Target, a DUF4258 domain-containing protein from Chloroflexota: MSLRDIQERIQTNNYCLTRHALEECRARQIRLQDVKDAVSNGKVIETHVDDWGFDCFLVAGERFKGDVIHVACKIVEDVLQINMVYYPHPHLWEIDRKRKKR

Starting antibody Fv: VH: QVQLVESGPEMRKPGESLKISCKTSGYFGFFFSFAWVRQLPGKGLQWMGIIYRVDGETRYHPSVQGHVTMSTDSSLTTAYLQWSSLKASDTGIYYCARNSSLDRERSLFRSWGQGTLVTVSS VL: DIQLTQSPDSLAVSLGERATINCKSSQSLFDSIYNKNLLAWYQHKSGQPPKLLFFWASKRESGVSDRFSGSGSGTDFTLTIDNLQAEDVALYYCQHFLSLPANFGQGTKLEIK

Here is the predicted structure of the unmutated complex.
């Protein structure tokens, strides 16, 4: 599963936002189109398989130049489920990158 | 490979404070949560609550709300369970567990710490 | 809050026989988004942490013997242990993961008769 597969589901309207993701968007004044734009111009910065066996993705993208958001999502029954939308915390992803290790 | 290592056994008197820890090793995803599950003497397993790594949000079982505090360290690799004032009824075994589902309300436990025995007696 | 009630509270079963443990939920555990029943089973042996046996009611966790099986849907679930072995002596718990608090059943103690 690749970024193209995620973007295709956005383009074909084969996605949903969880209640938590919608609440995060509302709280941060992030519009649905902003999420779609960030996924369309973004990149997958992390992948893993969750405890339930679903492929999970962390997408970093811009709503507009210089305004980076993270979109956490997974594929459930061929539908892209958007679970979290947030502004990156200072160094959180840097901590994860160090722990991911090669 | 992810391991959860809890702090060692503790003995305390009622009214004393205590902070026990659960340290992770290895990589286990960008979104995970720490849950605490206890077993009191003669009782079954009880889900106590969960703390989400990404934002520090906590959810407590009503029976421990206001009695315990969950937190993490700044590196987000160690979870803590803390009492400001222990009761004798807190005696039991405390397990930390990990959940890596992005669904914040769906808490399944594949990985567990070895358990911390907490004894509270006069 | 969703409550889980296990039956029996304890049972003794002869080696090589079948043990059956039931779990009843106060409400349906079916989740239409995942198309699954969000129930898990755990084995808890003295001196060890709990061990996940099944999730989605019937999905066996890696490394769990095929003598174990999980079944059921909605509000009624069953853990079955065939050809009981001495190492199966433990406490067994069902647990839902549909919502918070993610409550466990009260537990079932399994002994050799």
């Amino acid at each position: 599963m690749s970024l193209r597969d995620i973007q295709e589901r956005i383009q074909t309207n084969n996605y949903c936002l969880t209640r938590h993701a919608l609440e995060e968007c509302r709280a941060r004044q992030i519009r649905l189109q902003d999420v779609k734009d960030a996924v369309s111009n973004g990149k997958v910065i992390e992948t893993h398989v969750d405890d339930w066996g679903f492929d999970c993705f962390l997408v970093a993208g811009e709503r507009f130049k210089g305004d980076v958001i993270h979109v956490a999502c997974k594929i459930v029954e061929d539908v892209l489920q958007i679970n979290m939308v947030y502004y990156p915390h200072p160094h959180l992803w840097e901590i994860d990158r160090k722990r991911k290790k090669r | 490979q992810v391991q959860l290592v809890e702090s060692g056994p503790e003995m305390r008197k009622p009214g004393e404070s205590l902070k026990i820890s659960c340290k992770t090793s290895g990589y286990f995803g960008f979104f995970f949560s720490f849950a605490w599950v206890r077993q009191l003497p003669g009782k079954g397993l009880q889900w106590m609550g969960i703390i989400y790594r990404v934002d520090g949000e906590t959810r407590y079982h009503p029976s421990v709300q206001g009695h315990v505090t969950m937190s993490t360290d700044s590196s987000l690799t160690t979870a803590y369970l803390q009492w400001s004032s222990l009761k004798a009824s807190d005696t039991g075994i405390y397990y930390c567990a990990r959940n890596s589902s992005l669904d914040r309300e769906r808490s399944l436990f594949r990985s567990w710490g070895q358990g911390t025995l907490v004894t509270v007696s006069s | 809050d969703i409550q889980l009630t296990q039956s029996p509270d304890s049972l003794a079963v002869s080696l090589g026989e079948r043990a059956t443990i039931n779990c009843k939920s106060s409400q349906s555990l079916f989740d239409s988004i995942y198309n699954k029943n969000l129930l898990a089973w755990y084995q808890h042996k003295s001196g060890q942490p709990p061990k996940l046996l099944f999730f989605w009611a019937s999905k066996r966790e890696s490394g769990v013997s095929d003598r174990f099986s999980g079944s059921g849907s909605g509000t009624d679930f069953t853990l079955t242990i065939d050809n009981l072995q001495a190492e199966d002596v433990a406490l067994y718990y069902c647990q839902h993961f549909l919502s918070l608090p993610a409550n466990f059943g009260q537990g079932t103690k399994l002994e050799i008769k």

The site lay mainly on the target's strands, where C56, L58, A72 and M84 formed a nonpolar patch near K74 and N83. A loop carrying D51 and W52 and a helix carrying H20 and E24 also contributed. Binder residues carry the prefix H: (heavy chain) or L: (light chain), target residues carry none, and numbering is sequential along each chain. All structures and binding effects described here were computed, not observed experimentally. Each design was built on and compared with the best one so far, called the reference, which was initially the starting Fv.

With H:S100N, in CDR-H3, predicted binding was unchanged. Serine had hydrogen-bonded to D51 through both its side chain and its backbone, whereas asparagine did so through its backbone alone. The main chain may therefore have mattered more than the choice between these small polar side chains. The starting Fv remained the reference.

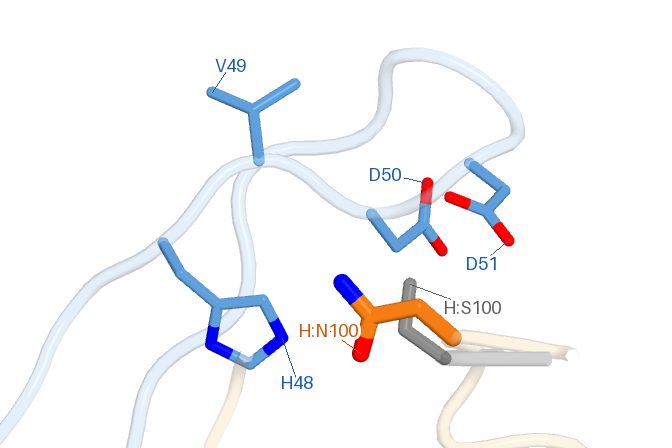
H:S100N beside target H48, V49, D50 and D51, with the old side chain gray, the new one orange and target residues blue. These views use one predicted model apiece and draw its polar contacts as dashes; some don't hold up in repeat predictions, and the text doesn't count them.

H:R106F, also in CDR-H3, improved predicted binding. Both side chains lay against W52, but phenylalanine offered an uncharged aromatic face, which plausibly suited the indole ring better than a flexible, charged arginine. H:S100 also gained a main-chain hydrogen bond to D51, while a salt bridge from H:E105 to R19 disappeared. This design became the reference.

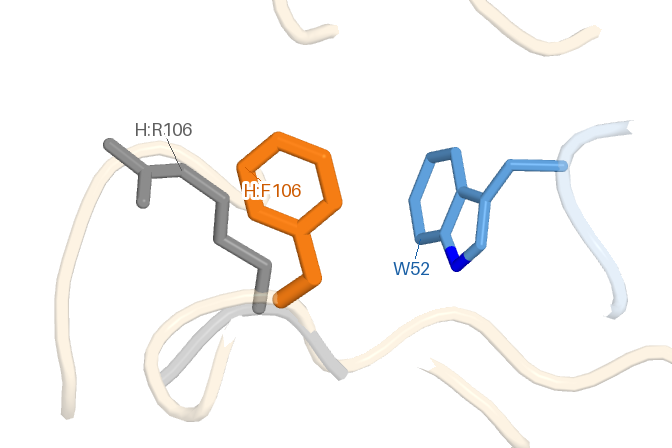
H:R106F next to target W52.

H:Y27K, in CDR-H1, had a neutral predicted effect and was not retained. Tyrosine had hydrogen-bonded to E46, and lysine made no persistent contact despite its complementary charge. The bond to E46 thus appeared dispensable, although a new hydrogen bond from H:N99 to W52 may have compensated.

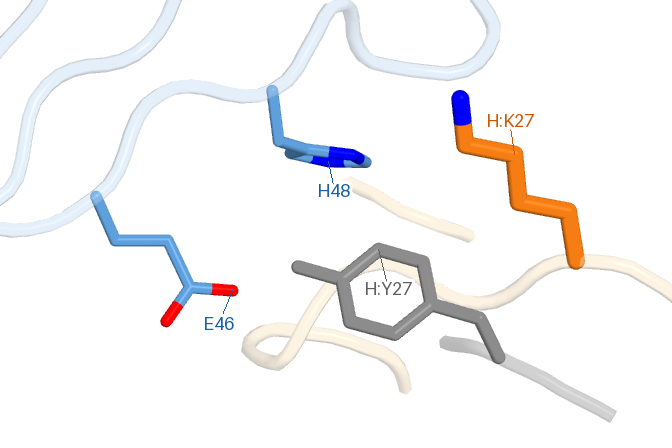
H:Y27K with target E46 and H48.

The pair H:F30D+H:N99D was predicted to destabilize the complex strongly. In CDR-H1, H:F30 had rested on L58, and its aspartate replacement contacted H48 instead. In CDR-H3, H:N99 had only grazed D51 and W52, and aspartate there put a negative charge close to D51. Lost hydrophobic contact and charge repulsion were both plausible causes, but could not be separated. The reference stood.

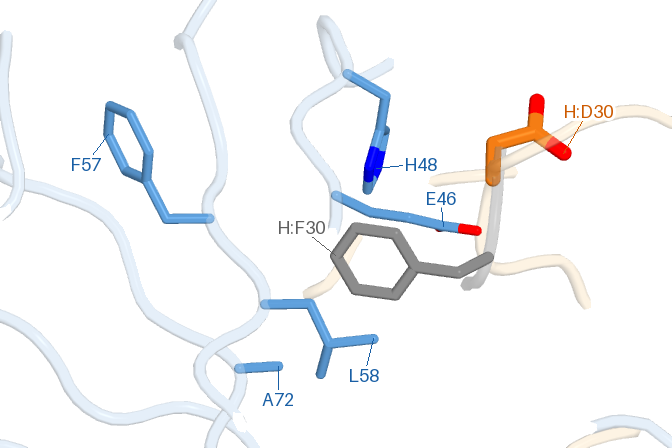
H:F30D among target E46, H48, F57, L58 and A72.

H:N99K+H:L102S+L:Y34N was expected to reduce affinity sharply. H:L102, in CDR-H3, had been seated against C56, A72, C73, K74 and N83, whereas serine reached only C56. In CDR-L1, replacing L:Y34 removed contacts with F54 and V76 and a hydrogen bond to K74, leaving the bond to Q81. H:K99 found no stable partner, and the binding pose shifted. Shrinking two well-engaged side chains probably left the surfaces poorly matched, and the design was discarded.

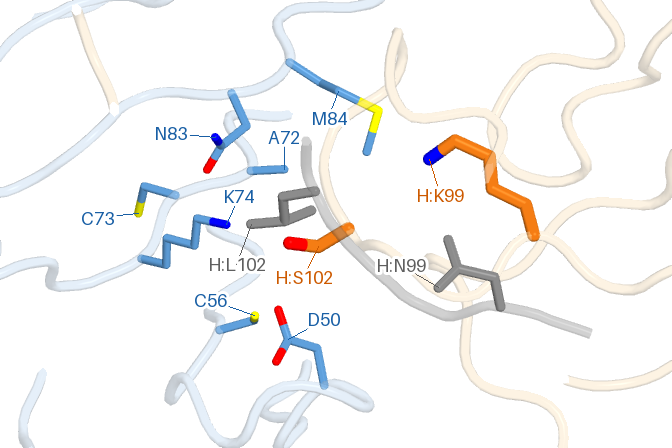
H:L102S and H:N99K with target D50, C56, A72, C73, K74, N83 and M84.

For H:D103Y, in CDR-H3, the predicted effect was strongly negative. Aspartate had formed a salt bridge with K74, while tyrosine merely brushed N83. A bulky neutral ring seemed a poor substitute for a short carboxylate beside this lysine, and the reference kept H:D103.

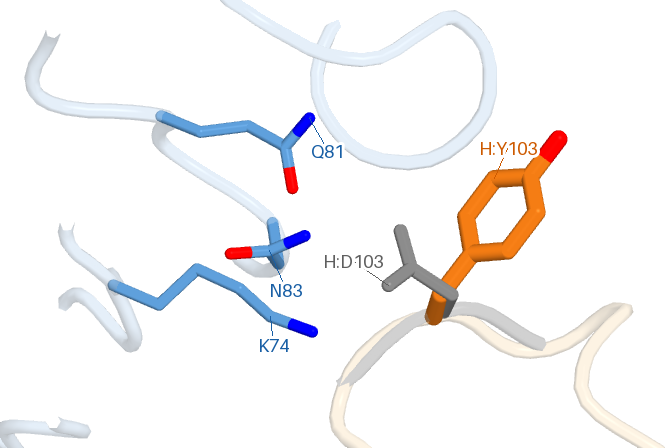
H:D103Y near target K74, Q81 and N83.

The design carrying H:F28L+H:S100F+H:D103E was much less likely to bind, by the model, and was dropped. Position H:28, in CDR-H1, stayed in marginal contact with R99. H:F100 preserved the backbone bonds to D51 and added contacts with H48, V49 and D50. H:E103 kept the negative charge but exchanged the K74 salt bridge for a hydrogen bond to N83. The longer acid may have been misplaced, or the phenyl ring ill suited to an acidic stretch of the target.

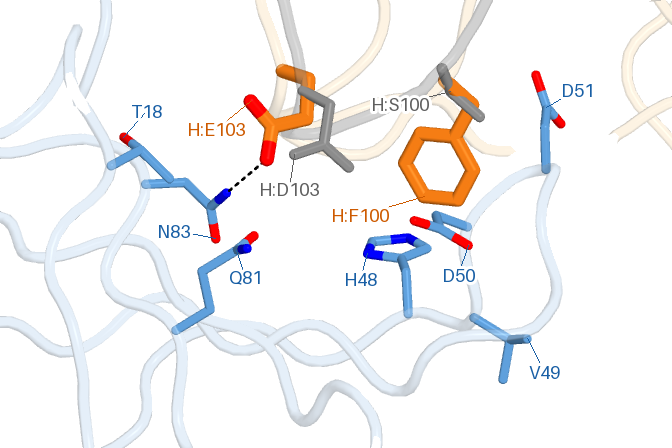
H:S100F and H:D103E with target T18, H48, V49, D50, D51, Q81 and N83.

H:N99Y reduced predicted binding and was not adopted. Asparagine had lightly touched D51 and W52, and tyrosine kept only the slight contact with D51. The larger ring gained no useful partner, but the contacts did not clearly explain the loss.

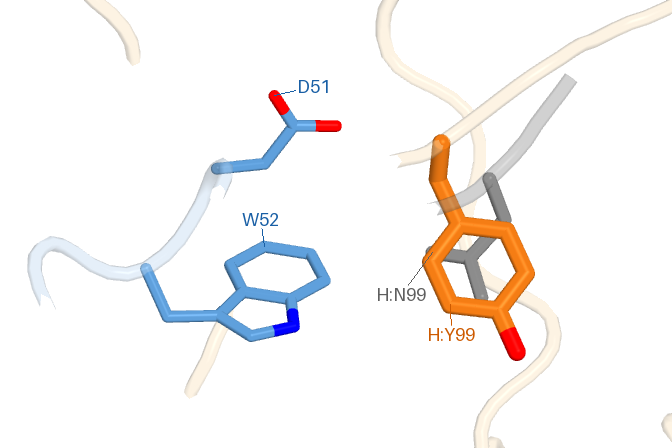
H:N99Y beside target D51 and W52.

Combining H:Y27W+H:F106I was predicted to destabilize the complex. Tryptophan gave up the hydrogen bond to E46 and leaned on I95 and R99, while isoleucine still contacted W52. Because the E46 bond had been expendable in H:Y27K, the likelier causes were the bulk of tryptophan or the loss of the aromatic ring at H:106. Neither mutation was kept.

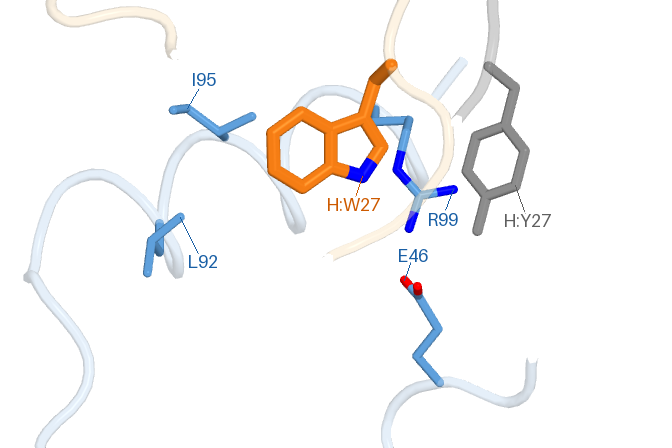
H:Y27W with target E46, L92, I95 and R99, the old binder superimposed on the new pose.

With H:R110Y+L:Y34R, predicted binding was greatly reduced, and the model could not place the Fv reliably. New contacts therefore could not be assigned. In the reference, H:R110 of CDR-H3 formed a salt bridge with D51 and hydrogen-bonded to its backbone, while L:Y34 engaged F54, K74, V76 and Q81. Disturbing both regions, and possibly bringing a positive charge near K74, may have undone the complex. The reference was retained.

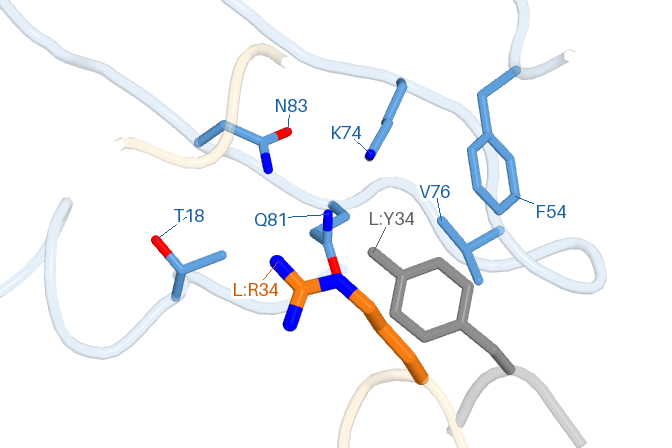
L:Y34R with target T18, F54, K74, V76, Q81 and N83.

The CDR-H3 combination H:L102F+H:F106E+H:L108D had a large negative predicted effect and was set aside. H:F102 kept the leucine's contacts and extended to M84. Beside W52, however, two hydrophobic residues became acids: H:E106 scarcely reached the tryptophan, and H:D108 hydrogen-bonded to it in place of nonpolar contact. The pose moved and the H:D103 salt bridge to K74 was lost. Removing the hydrophobic cover from W52 was a plausible cause, though crowding at H:102 could not be excluded.

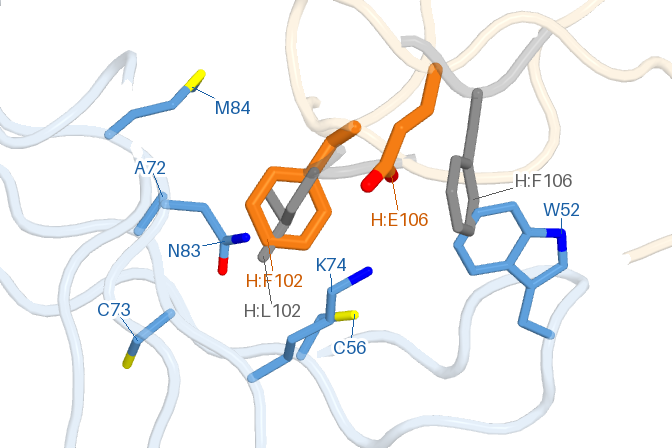
H:L102F and H:F106E with target W52, C56, A72, C73, K74, N83 and M84.

H:F31W+H:R53K left predicted binding essentially unchanged, so the reference stood. In CDR-H1, H:F31 had contacted H48 and C56, and tryptophan spread across H48, L58, A72 and M84. In CDR-H2, lysine lost the arginine's salt bridge with D96 but also its unfavorable proximity to R99. The nonpolar patch seemed to have room for a larger ring, although gains and losses may have canceled.

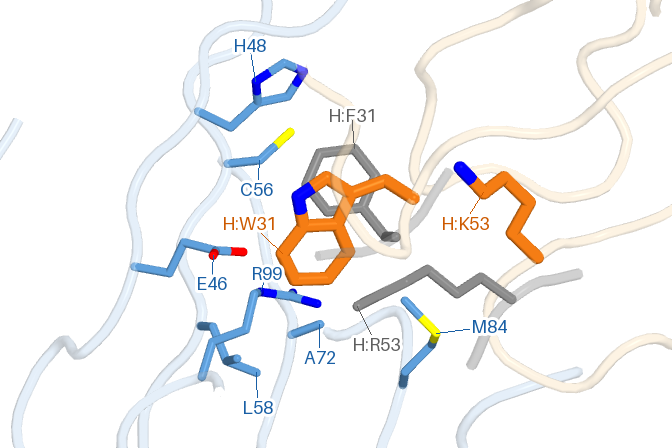
H:F31W and H:R53K with target E46, H48, C56, L58, A72, M84 and R99.

H:F31R+H:R104K was expected to reduce affinity. H:R31 left H48 and C56 for M84 and Y86, hydrogen-bonding to the latter. In CDR-H3, H:K104 lay against H20 as arginine had. A charged residue probably suited the nonpolar patch less well than an aromatic one, but the lysine could also have contributed. Neither mutation was carried forward.

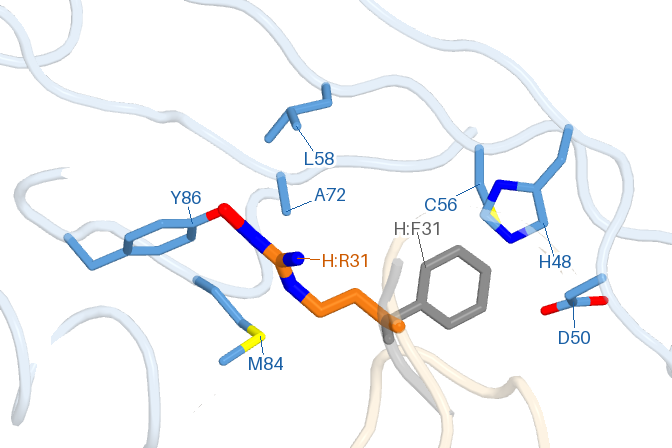
H:F31R among target H48, D50, C56, L58, A72, M84 and Y86.

H:V54D+H:S100N was predicted to stabilize the complex and became the reference. H:N100 kept the backbone bonds to D51 and added a hydrogen bond to H48. In CDR-H2, H:D54 retained the valine's contact with M84, lost Y86 and approached the like charge of E24, which offered no obvious advantage. Nearby, H:F30 gained contacts with H48 and C56, and H:F31 with A72. Since H:S100N had been neutral in the starting Fv, the benefit may have depended on its new context, including this rearrangement of CDR-H1.

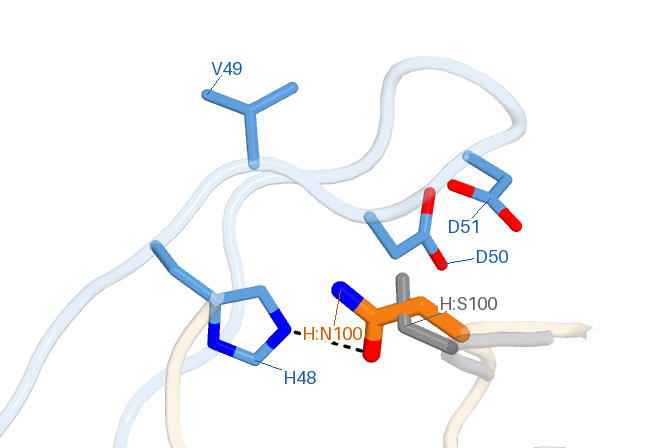
H:S100N with target H48, V49, D50 and D51.

Predicted binding fell steeply with H:R104K+H:S107T, both in CDR-H3. Lysine preserved the contacts with H20 and M84 but not the arginine's hydrogen bond to H20. Position H:107 had no lasting target contact as either residue, yet H:N99, H:R110 and L:L52 all lost contact with W52. The missing hydrogen bond, or a loop reshaped by the branched threonine, could have been responsible. The reference did not change.

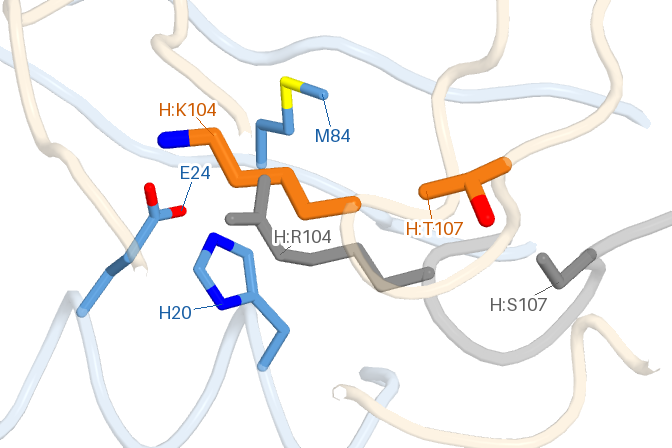
H:R104K and H:S107T with target H20, E24 and M84.

H:L102E was strongly destabilizing in the prediction and was not kept. Glutamate occupied much of the leucine's site against C56, A72 and N83, and hydrogen-bonded to the backbone of C73. That bond probably could not repay the cost of burying a carboxylate on a largely nonpolar surface. Similar contacts thus concealed very different chemistry.

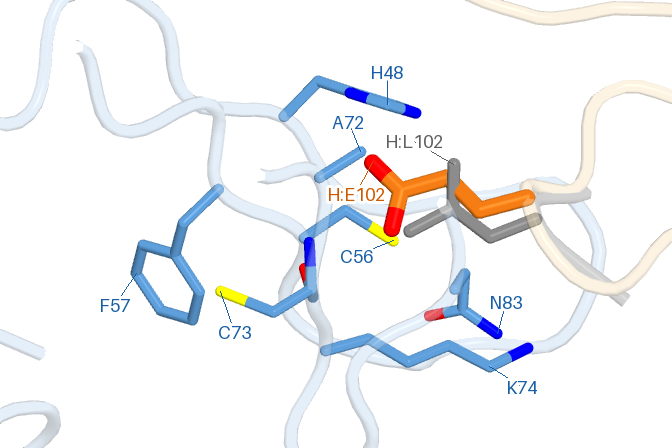
H:L102E among target H48, C56, F57, A72, C73, K74 and N83.

The CDR-H3 combination H:L102I+H:E105K+H:L108I was expected to enhance affinity. H:I102 kept the contacts with C56, A72, C73 and N83 and also reached K74 and M84. H:I108 stayed against W52, and H:F106 regained contact with it. H:K105 gave up a salt bridge to R19 and found no new partner. A closer hydrophobic fit was a reasonable explanation, although no single mutation could be credited. All three entered the reference.

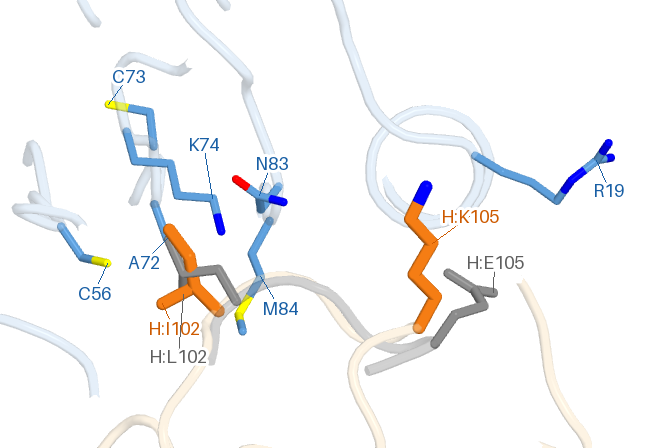
H:L102I and H:E105K with target R19, C56, A72, C73, K74, N83 and M84.

L:W56M, in CDR-L2, made the Fv far less likely to bind, by the model. Tryptophan had lain against F54, whereas methionine contacted W52, and the hydrogen bond from H:N99 to W52 was lost. A flexible chain apparently could not replace the broad, rigid ring beside these aromatic residues, so L:W56 was retained.

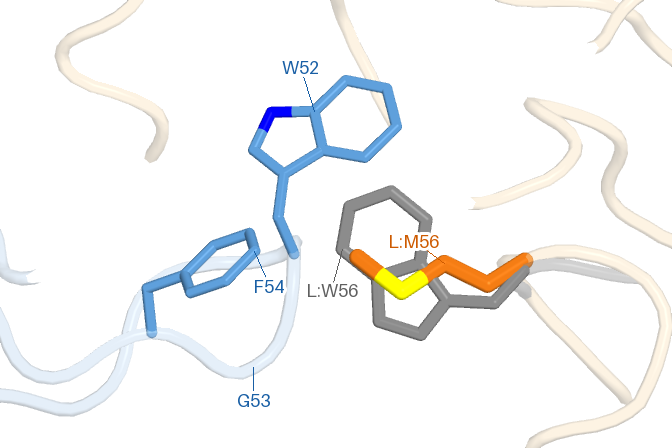
L:W56M with target W52, G53 and F54, the old binder superimposed on the new pose.

The best design overall carried H:V54D+H:S100N+H:L102I+H:E105K+H:R106F+H:L108I. Its predicted binding was greatly improved over the starting Fv, and its interface was modeled with confidence.

Final sequence: VH: QVQLVESGPEMRKPGESLKISCKTSGYFGFFFSFAWVRQLPGKGLQWMGIIYRDDGETRYHPSVQGHVTMSTDSSLTTAYLQWSSLKASDTGIYYCARNNSIDRKFSIFRSWGQGTLVTVSS VL: DIQLTQSPDSLAVSLGERATINCKSSQSLFDSIYNKNLLAWYQHKSGQPPKLLFFWASKRESGVSDRFSGSGSGTDFTLTIDNLQAEDVALYYCQHFLSLPANFGQGTKLEIK

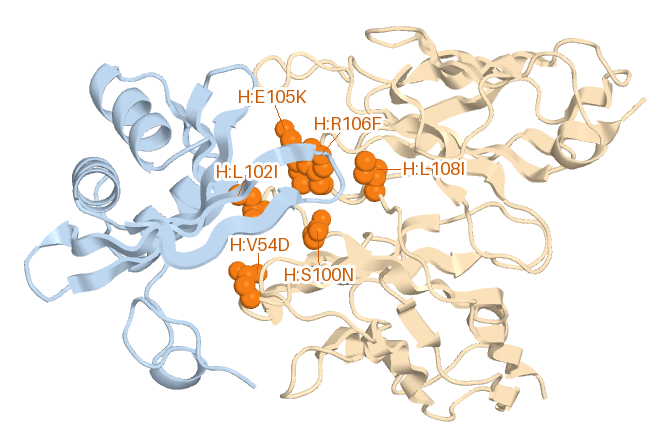
The whole final complex, with the target pale blue, the binder pale orange and side chains that differ from the start shown as orange spheres.

Overall, the predictions favored hydrophobic coverage of two regions of the target. The patch around C56, A72 and M84 was best served by a branched aliphatic residue at H:102, with aromatics at H:30 and H:31 nearby. The W52 and F54 region favored phenylalanine at H:106, an aliphatic residue at H:108, tryptophan at L:56 and tyrosine at L:34, which also hydrogen-bonded to K74 and Q81.

Around these regions, the favored polar residues were asparagine at H:99 and H:100 along the stretch from H48 to W52, arginine at H:110 facing D51, and arginine at H:104 facing H20. Aspartate was preferred at H:103, although its K74 salt bridge was not evident in the final model. The bonds to E46, D96 and R19 appeared expendable.

The predictions argued against burying charge at H:102, putting a bulky ring at H:99 or H:103, and removing the ring at L:56. Less certainly, because these mutations came in combinations, they disfavored acids beside D51 and W52 and charged replacements for H:F30 and H:F31.